A minibinder against a class II aldolase/adducin family protein

The surface we are looking at is made mostly of loops, with prolines and leucines set among charged side chains and exposed backbone. It belongs to a class II aldolase/adducin family protein from Pseudomonadota, and a helical minibinder of 70 residues covers it. Every structure here is computed, and so is every outcome; nothing is measured.

The target sequence: MPTAVDDICYELALANRIIAHEGVLDGFGHVSARHPLKPDHYLLSRSRSPELVEPGDILELDIDSNVVTPGNILPYGECVIHGEIFRARPDVLAVVHHHSPAVLPFCLTDLKLVPINGLGSVIGAEVPSWDSADEFGDTPMVLTTNEQGASLARALGPHAMVLMRRHGATVVGASLKEVVFRSIMSHRNAELLLRAHMVGKVTPLSAGEAKLAHDYSLQARPLGRAWEYWATRLTKAGELPPRSKTLVGGKGSRTSASKPKAKKKAKRRR

The starting binder: GLLDDFEDSPEFRSATGDQRLAVFYAWLAEAARRGDDSALEEYRSRSDDEKEEIIRELSRLVEELERRRR

In silico complex, binder last:
């Protein structure tokens, strides 16, 4: 029987590929999940482009962003984004950091990212902004220290998403399916909002509309339909992640499950 | 035991299938935030196999709650 860790590692690889296929992730974004058994650990790919992630690329880190998986395998330089959010938000089980070209204009200008349709409501009524310069001055626009990650987590606060000035965005969810849905729909809401600004006066959702649509859109049925659609698109493109051994699965399963089939065939002799 | 205490909580009644683990972890963390980390420490002390069984049992309890809502 596959472990919860084995299942989440495959789902992580799938999530990475879905978000990349839908144009939200590029070669530099990343997706993480809280460890399904250890609330103070999380799972994140080794430093690898999201479209290439496989279950065997997934590492286990503690909440201070130390790699627990043996082998001296390098995580993303910005893994602290994930660890510090998991520390601050026990209700968050998944995190996406991305440089969506549709969302970036709202990180570069004073335009507010507001929900303008039902599916876009998943960003929440208000999206906070974080500017690293406020606490850290000039930086190379990456977060490499726990202090920087903690600062971002404070700016996120209780919200579903935070804009990172001149950098990108970070999105959270109570599951991988939720964070993927939120990431793609926020990307599409941003595209639509930019187009709407070009053709007329924008009327965002009211606070009441945003709340009701948010809660409706994140129910199991709409969420499941969207996931099925994206997984199907990936299947048709031939881009599903391969099944592969995990590094972080149950302690005996990686080593014992990996033995060559020639050895097993010899055992079958009879 | 730990799930008996969680099962009696208001947080359990709000749990759904995809959110069940998030609600459980938030419940553990809330007690610790109030200065009583005994539930969180009990959970941490369990073996991976025991944690798997807790998560499996939690899934079953949430599915039963969702059936009653429908």
């Amino acid at each position: 029987m596959p472990t919860a860790v084995d299942d989440i590692c495959y789902e992580l690889a799938l999530a990475n590929r879905i978000i990349a296929h839908e144009g939200v992730l590029d070669g530099f974004g990343h997706v993480s999940a809280r460890h399904p058994l250890k609330p103070d650990h999380y799972l994140l790919s080794r430093s690898r482009s999201p479209e290439l992630v496989e279950p065997g690329d997934i590492l286990e880190l503690d909440i201070d962003s130390n790699v627990v998986t043996p082998g001296n395998i390098l995580p993303y330089g910005e893994c602290v984004i994930h660890g510090e959010i998991f520390r601050a938000r026990p209700d968050v089980l998944a995190v996406v950091h991305h440089h969506s070209p549709a969302v970036l204009p709202f990180c570069l200008t004073d335009l507010k990212l507001v929900p303008i349709n039902g599916l876009g409501s998943v960003i929440g009524a208000e999206v906070p902004s974080w500017d690293s310069a406020d606490e850290f001055g000039d930086t190379p626009m990456v977060l490499t220290t726990n202090e920087q990650g903690a600062s971002l987590a404070r700016a996120l606060g209780p919200h579903a998403m935070v804009l990172m000035r001149r950098h990108g965005a970070t999105v959270v969810g109570a599951s991988l399916k939720e964070v993927v849905f939120r990431s793609i729909m926020s990307h599409r809401n941003a595209e639509l909002l930019l187009r709407a600004h070009m053709v007329g006066k924008v009327t965002p959702l009211s606070a009441g509309e945003a709340k009701l649509a948010h809660d409706y859109s994140l129910q199991a049925r709409p969420l499941g339909r969207a996931w099925e659609y994206w997984a199907t698109r990936l299947t048709k493109a031939g881009e599903l992640p391969p099944r592969s051994k995990t590094l972080v699965g149950g302690k005996g399963s990686r080593t014992s499950a990996s033995k060559p089939k020639a050895k097993k065939k010899a055992k079958r002799r009879r | 035991g730990l799930l008996d205490d969680f099962e009696d909580s208001p947080e359990f009644r709000s749990a759904t299938g995809d959110q069940r683990l998030a609600v459980f972890y938030a419940w553990l963390a809330e007690a610790a935030r109030r200065g009583d980390d005994s539930a969180l420490e009990e959970y941490r002390s369990r073996s991976d196999d025991e944690k798997e069984e807790i998560i499996r049992e939690l899934s079953r309890l949430v599915e039963e709650l969702e059936r009653r809502r429908r």

The binder's third helix lies across target Arg34, Pro36, Pro39, Pro90 and Leu93, while its fourth and fifth helices meet target Leu37. We compare each variant with the baseline, the best design so far.

We begin with lysine in place of Tyr25 and aspartate in place of Lys51. The tyrosine rests against target Arg34, Pro39 and Leu93 and hydrogen-bonds to the backbone of His35 and Pro36; Lys51 leans on target Leu37. Computed binding goes down sharply, and no reliable complex emerges. Losing the ring and shortening the side chain beside Leu37 could both remove nonpolar contact, so we cannot separate their effects.

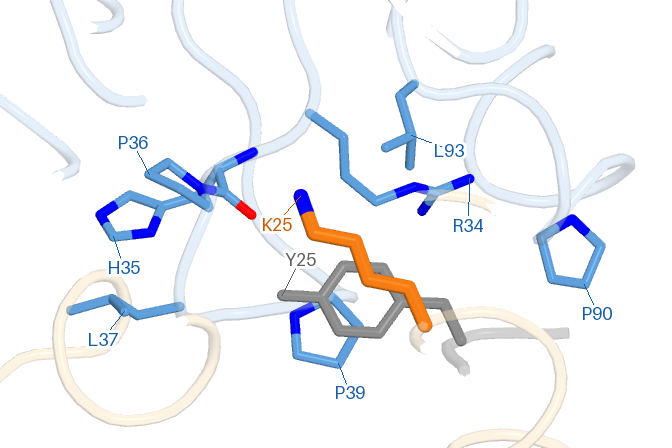
Lysine in place of Tyr25, overlaid on the baseline pose near target Arg34 and Pro39, with the old side chain gray, the new one orange and target residues blue. These views use one predicted model apiece and draw its polar contacts as dashes; the text follows the consensus of the predictions, so the two can differ.

Next come glutamate in place of Leu21, which touches target Pro36 and Leu93, and lysine in place of Tyr43, which covers target Leu37 and Pro39 and hydrogen-bonds to the Leu37 backbone. The predicted loss is large. The binder has no dependable placement, plausibly because both edits bring charge to nonpolar patches.

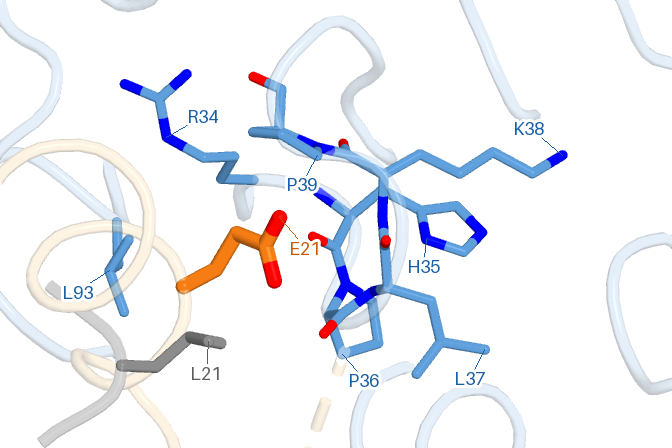
Glutamate in place of Leu21, overlaid on the baseline pose near target Pro36 and Leu93.

Now take proline in place of Ala26, which touches target Asp91, and glutamate in place of Ile55, which grazes target Pro36 and Leu37. The pair is expected to hurt badly, leaving the docking uncertain. Proline may disrupt the third helix, or the acid may sit poorly beside nonpolar groups.

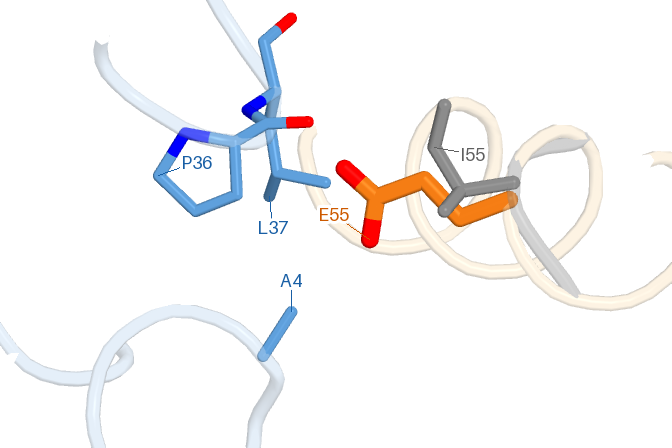
Glutamate in place of Ile55, overlaid on the baseline pose near target Pro36 and Leu37.

Another variant has lysine in place of that same Ile55 and serine in place of Arg70, which has no lasting target contact. Predicted affinity is lower, again without a trustworthy pose. Both charged replacements of Ile55 occur in losing variants, suggesting a nonpolar preference, though neither comes alone. The starting design remains our baseline.

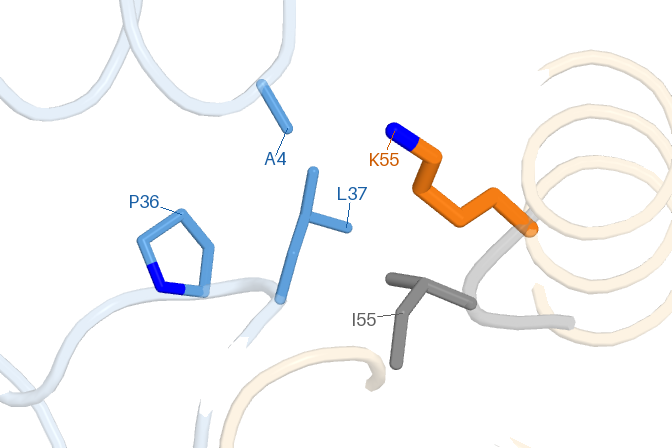
Lysine in place of Ile55, beside target Ala4, Pro36 and Leu37.

Consider phenylalanine in place of Tyr25, removing just the hydroxyl from the residue that hydrogen-bonds to the target backbone. This is a predicted gain and becomes the baseline. The ring stays against target Arg34 and Pro39 but gives up Leu93 and the hydrogen bonds. Elsewhere, binder Ala26 picks up target Pro90, and binder Glu52 leaves target Thr3. Perhaps those bonds do not repay the cost of stripping water from the hydroxyl.

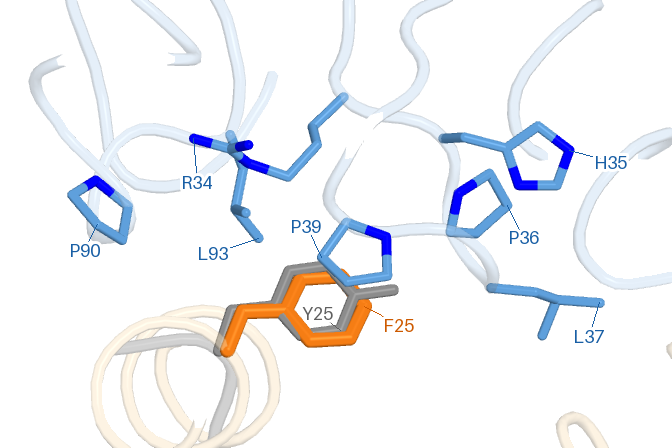
Phenylalanine in place of Tyr25, near target Arg34, Pro36 and Pro39.

Then we have isoleucine in place of Ala26, now nestled against target Pro90 and Asp91. Computed binding falls steeply, and the complex cannot be placed with confidence. The helix probably passes too close to this target loop to fit a branched side chain.

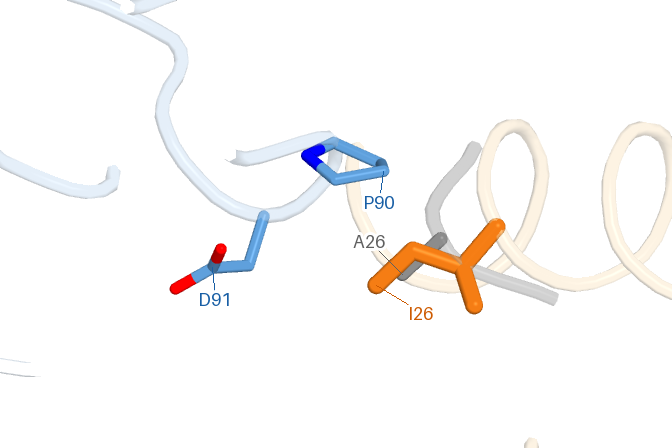
Isoleucine in place of Ala26, beside target Pro90 and Asp91.

One helical turn earlier comes leucine in place of Ala22, which in this baseline touches target Asp91 and Leu93. It is predicted to impair binding severely. No convincing pose remains, and crowding is again the likely cause: a larger side chain could hold the whole helix away from the surface.

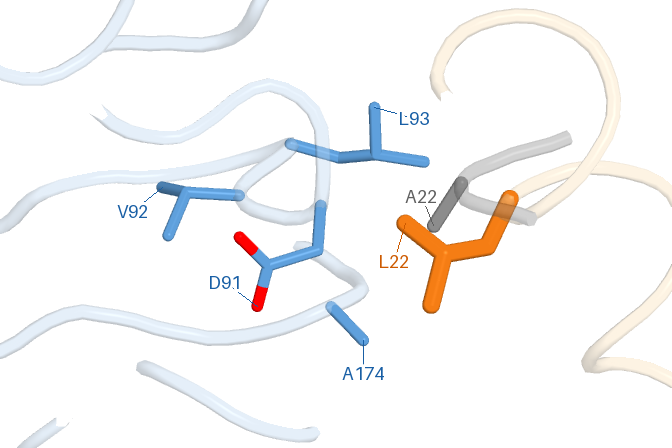
Leucine in place of Ala22, near target Asp91, Leu93 and Ala174.

In the first helix, we try arginine in place of Glu7, which makes no steady contact with the target. Computed binding goes up, and we keep the edit. The arginine makes no steady contact either, so the interface offers no explanation.

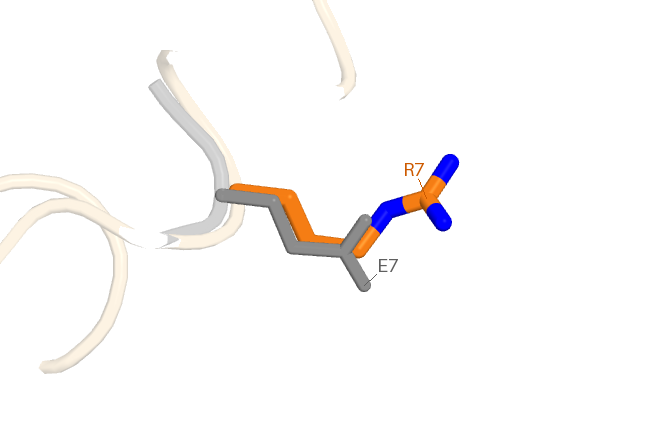
Arginine in place of Glu7, with no target residue close enough to draw.

Back at the interface is tyrosine in place of Phe25, whose ring lies on target Arg34 and Pro39. Predicted affinity is lower. Yet the tyrosine regains target Leu93 and hydrogen-bonds to the backbone of His35, Pro36 and Leu37. We have now seen this exchange in both directions, and the extra bonds lose each time, consistent with a hydroxyl that is costly to bury.

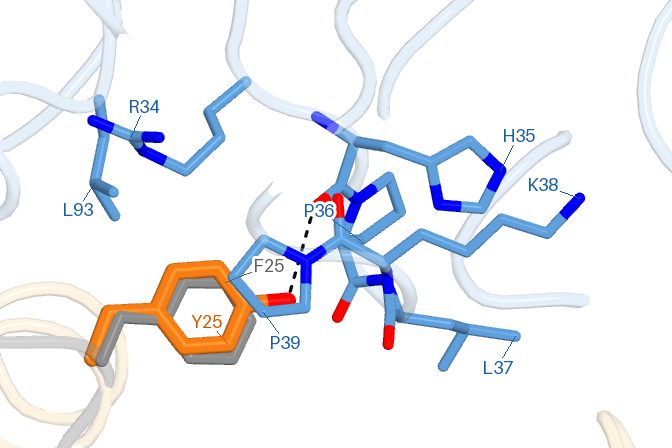
Tyrosine in place of Phe25, beside target Arg34 through Pro39.

The next variant combines asparagine in place of Gln19, which brushes target Ala174 and Glu178, with arginine in place of Leu40, which has no persistent target contact. Together they are expected to help, and both enter the baseline. Neither new residue holds a steady contact, so the reason is unclear.

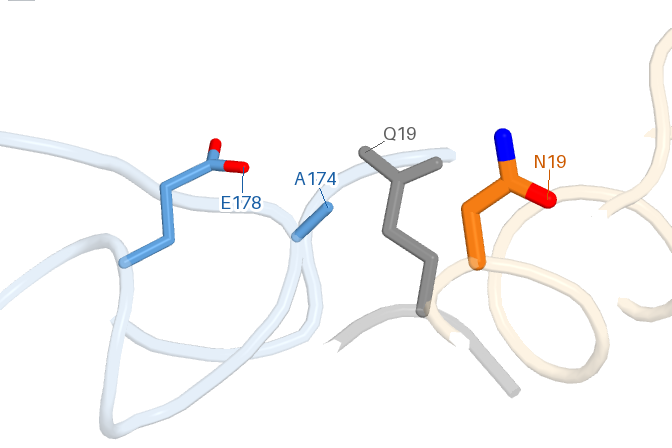
Asparagine in place of Gln19, near target Ala174 and Glu178.

In the fourth helix we pair proline in place of Ala39, which is off the interface, with tryptophan in place of Tyr43, which covers target Leu37 and Pro39 and bonds to the Leu37 backbone. The result is a predicted gain, and both carry forward. The new proline stays off the interface, while tryptophan keeps the tyrosine's contacts. Binder Lys51 gains a hydrogen bond to the target Leu37 backbone, binder Asp18 forms a salt bridge with target Lys177, and binder Ala22 reaches target Ala174. Meanwhile, binder Phe25 and Ala26 lose touch with target Leu37 and Pro90, respectively. The binder appears to settle differently, though we cannot credit either edit alone.

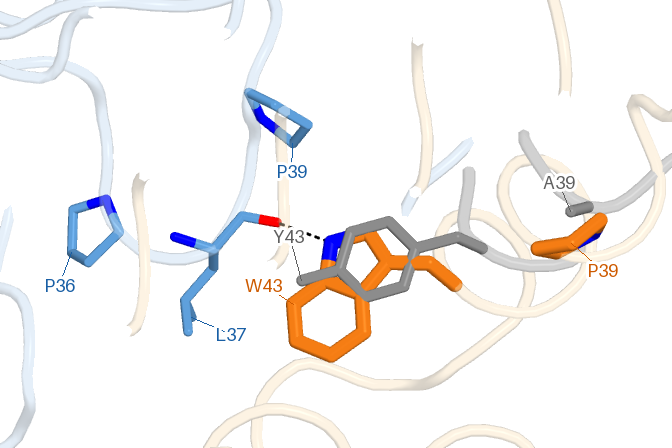
Tryptophan in place of Tyr43 and proline in place of Ala39, with target Pro36, Leu37 and Pro39.

Now come serine in place of Asp18, which pairs with target Lys177 and touches Leu223, and tyrosine in place of Leu21, which rests on target Pro36. Computed binding goes far down, with no reliable arrangement of the chains. Serine cannot make the salt bridge, and tyrosine may be too bulky; either could be responsible.

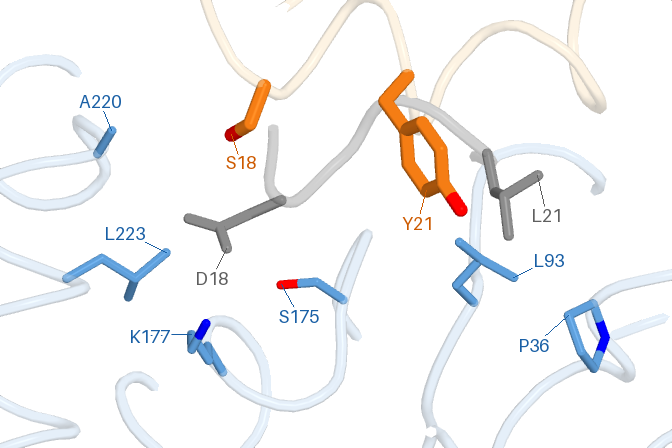
Serine in place of Asp18 and tyrosine in place of Leu21, overlaid on the baseline pose near target Pro36, Lys177 and Leu223.

What about arginine in place of Lys51, which touches target Leu37 and hydrogen-bonds to its backbone? This is expected to hurt. Arginine keeps the side-by-side contact but loses the bond, suggesting that reach and shape matter here beyond positive charge.

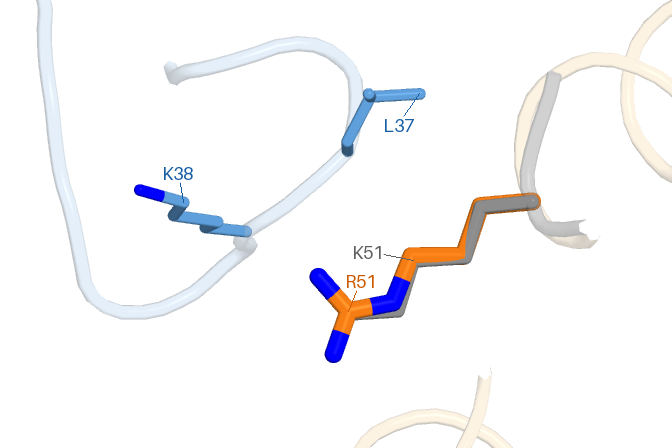
Arginine in place of Lys51, beside target Leu37 and Lys38.

We turn to aspartate in place of Asn19, which just skims target Ala174, and leucine in place of Phe25, which spans target Arg34, Pro36 and Pro39. A large predicted loss follows, and the pose becomes uncertain. Leucine may lack the flat face this patch suits, but the added charge near target Glu178 could also contribute.

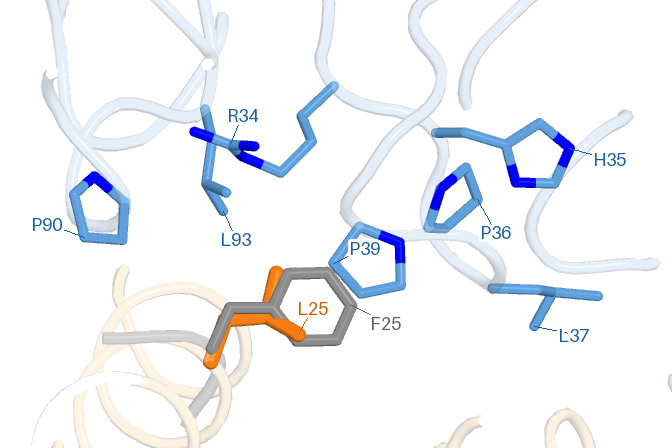
Leucine in place of Phe25, near target Arg34, Pro36 and Pro39.

Take glutamate in place of Asp18, the partner of target Lys177 and neighbor of Leu223, together with alanine in place of Val23, which has no regular target contact. The pair is predicted to improve binding and joins the baseline. Glutamate hydrogen-bonds to target Ser175 and lies against it, Lys177 and Leu223, although the salt bridge is gone. Ala23 stays off the interface. The longer reach may help, but the two edits are not tested apart.

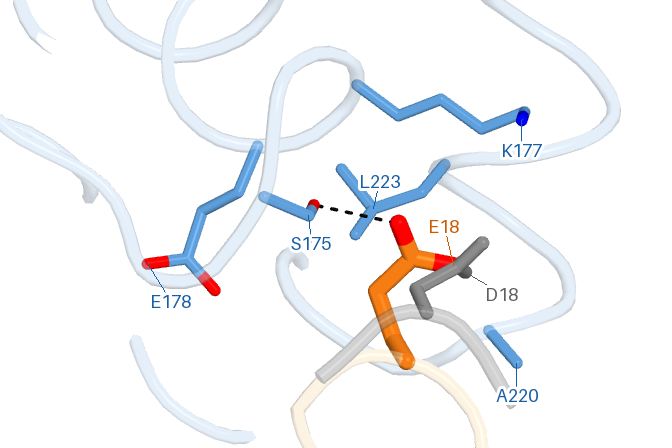
Glutamate in place of Asp18, near target Ser175, Lys177 and Leu223.

Then there is methionine in place of Trp43, which covers target Leu37 and Pro39 and bonds to the Leu37 backbone. Computed binding goes down, so tryptophan stays. Methionine only grazes Leu37, and binder Lys51 loses its backbone bond, although binder Glu52 now touches that leucine. A flexible nonpolar chain seems a poor substitute for a broad ring that can donate a hydrogen bond.

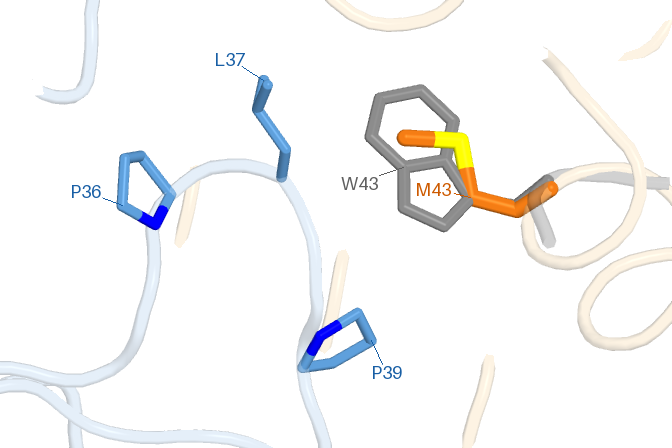
Methionine in place of Trp43, beside target Pro36, Leu37 and Pro39.

The best design therefore carries Arg7, Glu18, Asn19, Ala23, Phe25, Pro39, Arg40 and Trp43. Its predicted binding is far better than the start's, and its modelled interface is confident.

The final sequence: GLLDDFRDSPEFRSATGENRLAAFFAWLAEAARRGDDSPREEWRSRSDDEKEEIIRELSRLVEELERRRR

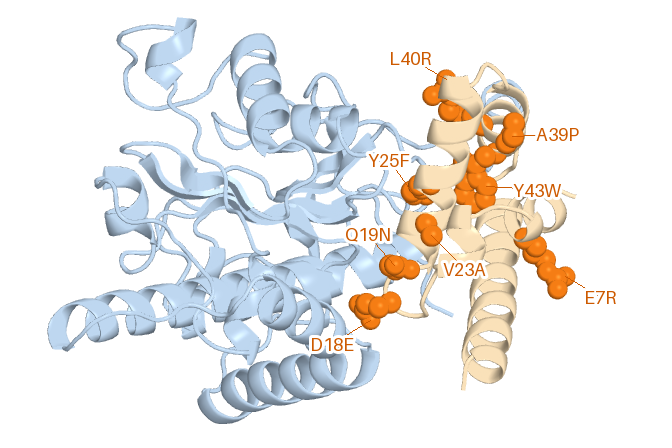
The final complex, with the target pale blue, the binder pale orange and the side chains changed from the start as orange spheres.

So what does this target want? The predictions favor aromatic rings around its loop from Arg34 to Pro39: phenylalanine rather than tyrosine at binder position 25, and tryptophan rather than methionine at 43. Target Leu37 is a hub, with binder Trp43 and Lys51 both bonding to its backbone and binder Asp48 resting against it. Along the third helix, the predictions favor keeping Leu21 against target Pro36 and Leu93, and small alanines at 22 and 26. At the edges, binder Glu18 meets target Ser175, Lys177 and Leu223, while the untested binder Ala29 and Glu52 meet target Pro90 and the Ala4 backbone, respectively.

The clearest things to avoid are bulk at binder positions 22 and 26, a hydroxyl on the ring at 25, and arginine at 51. Charge at 21, 25, 43 or 55 also looks unfavorable, though that evidence comes only from paired edits.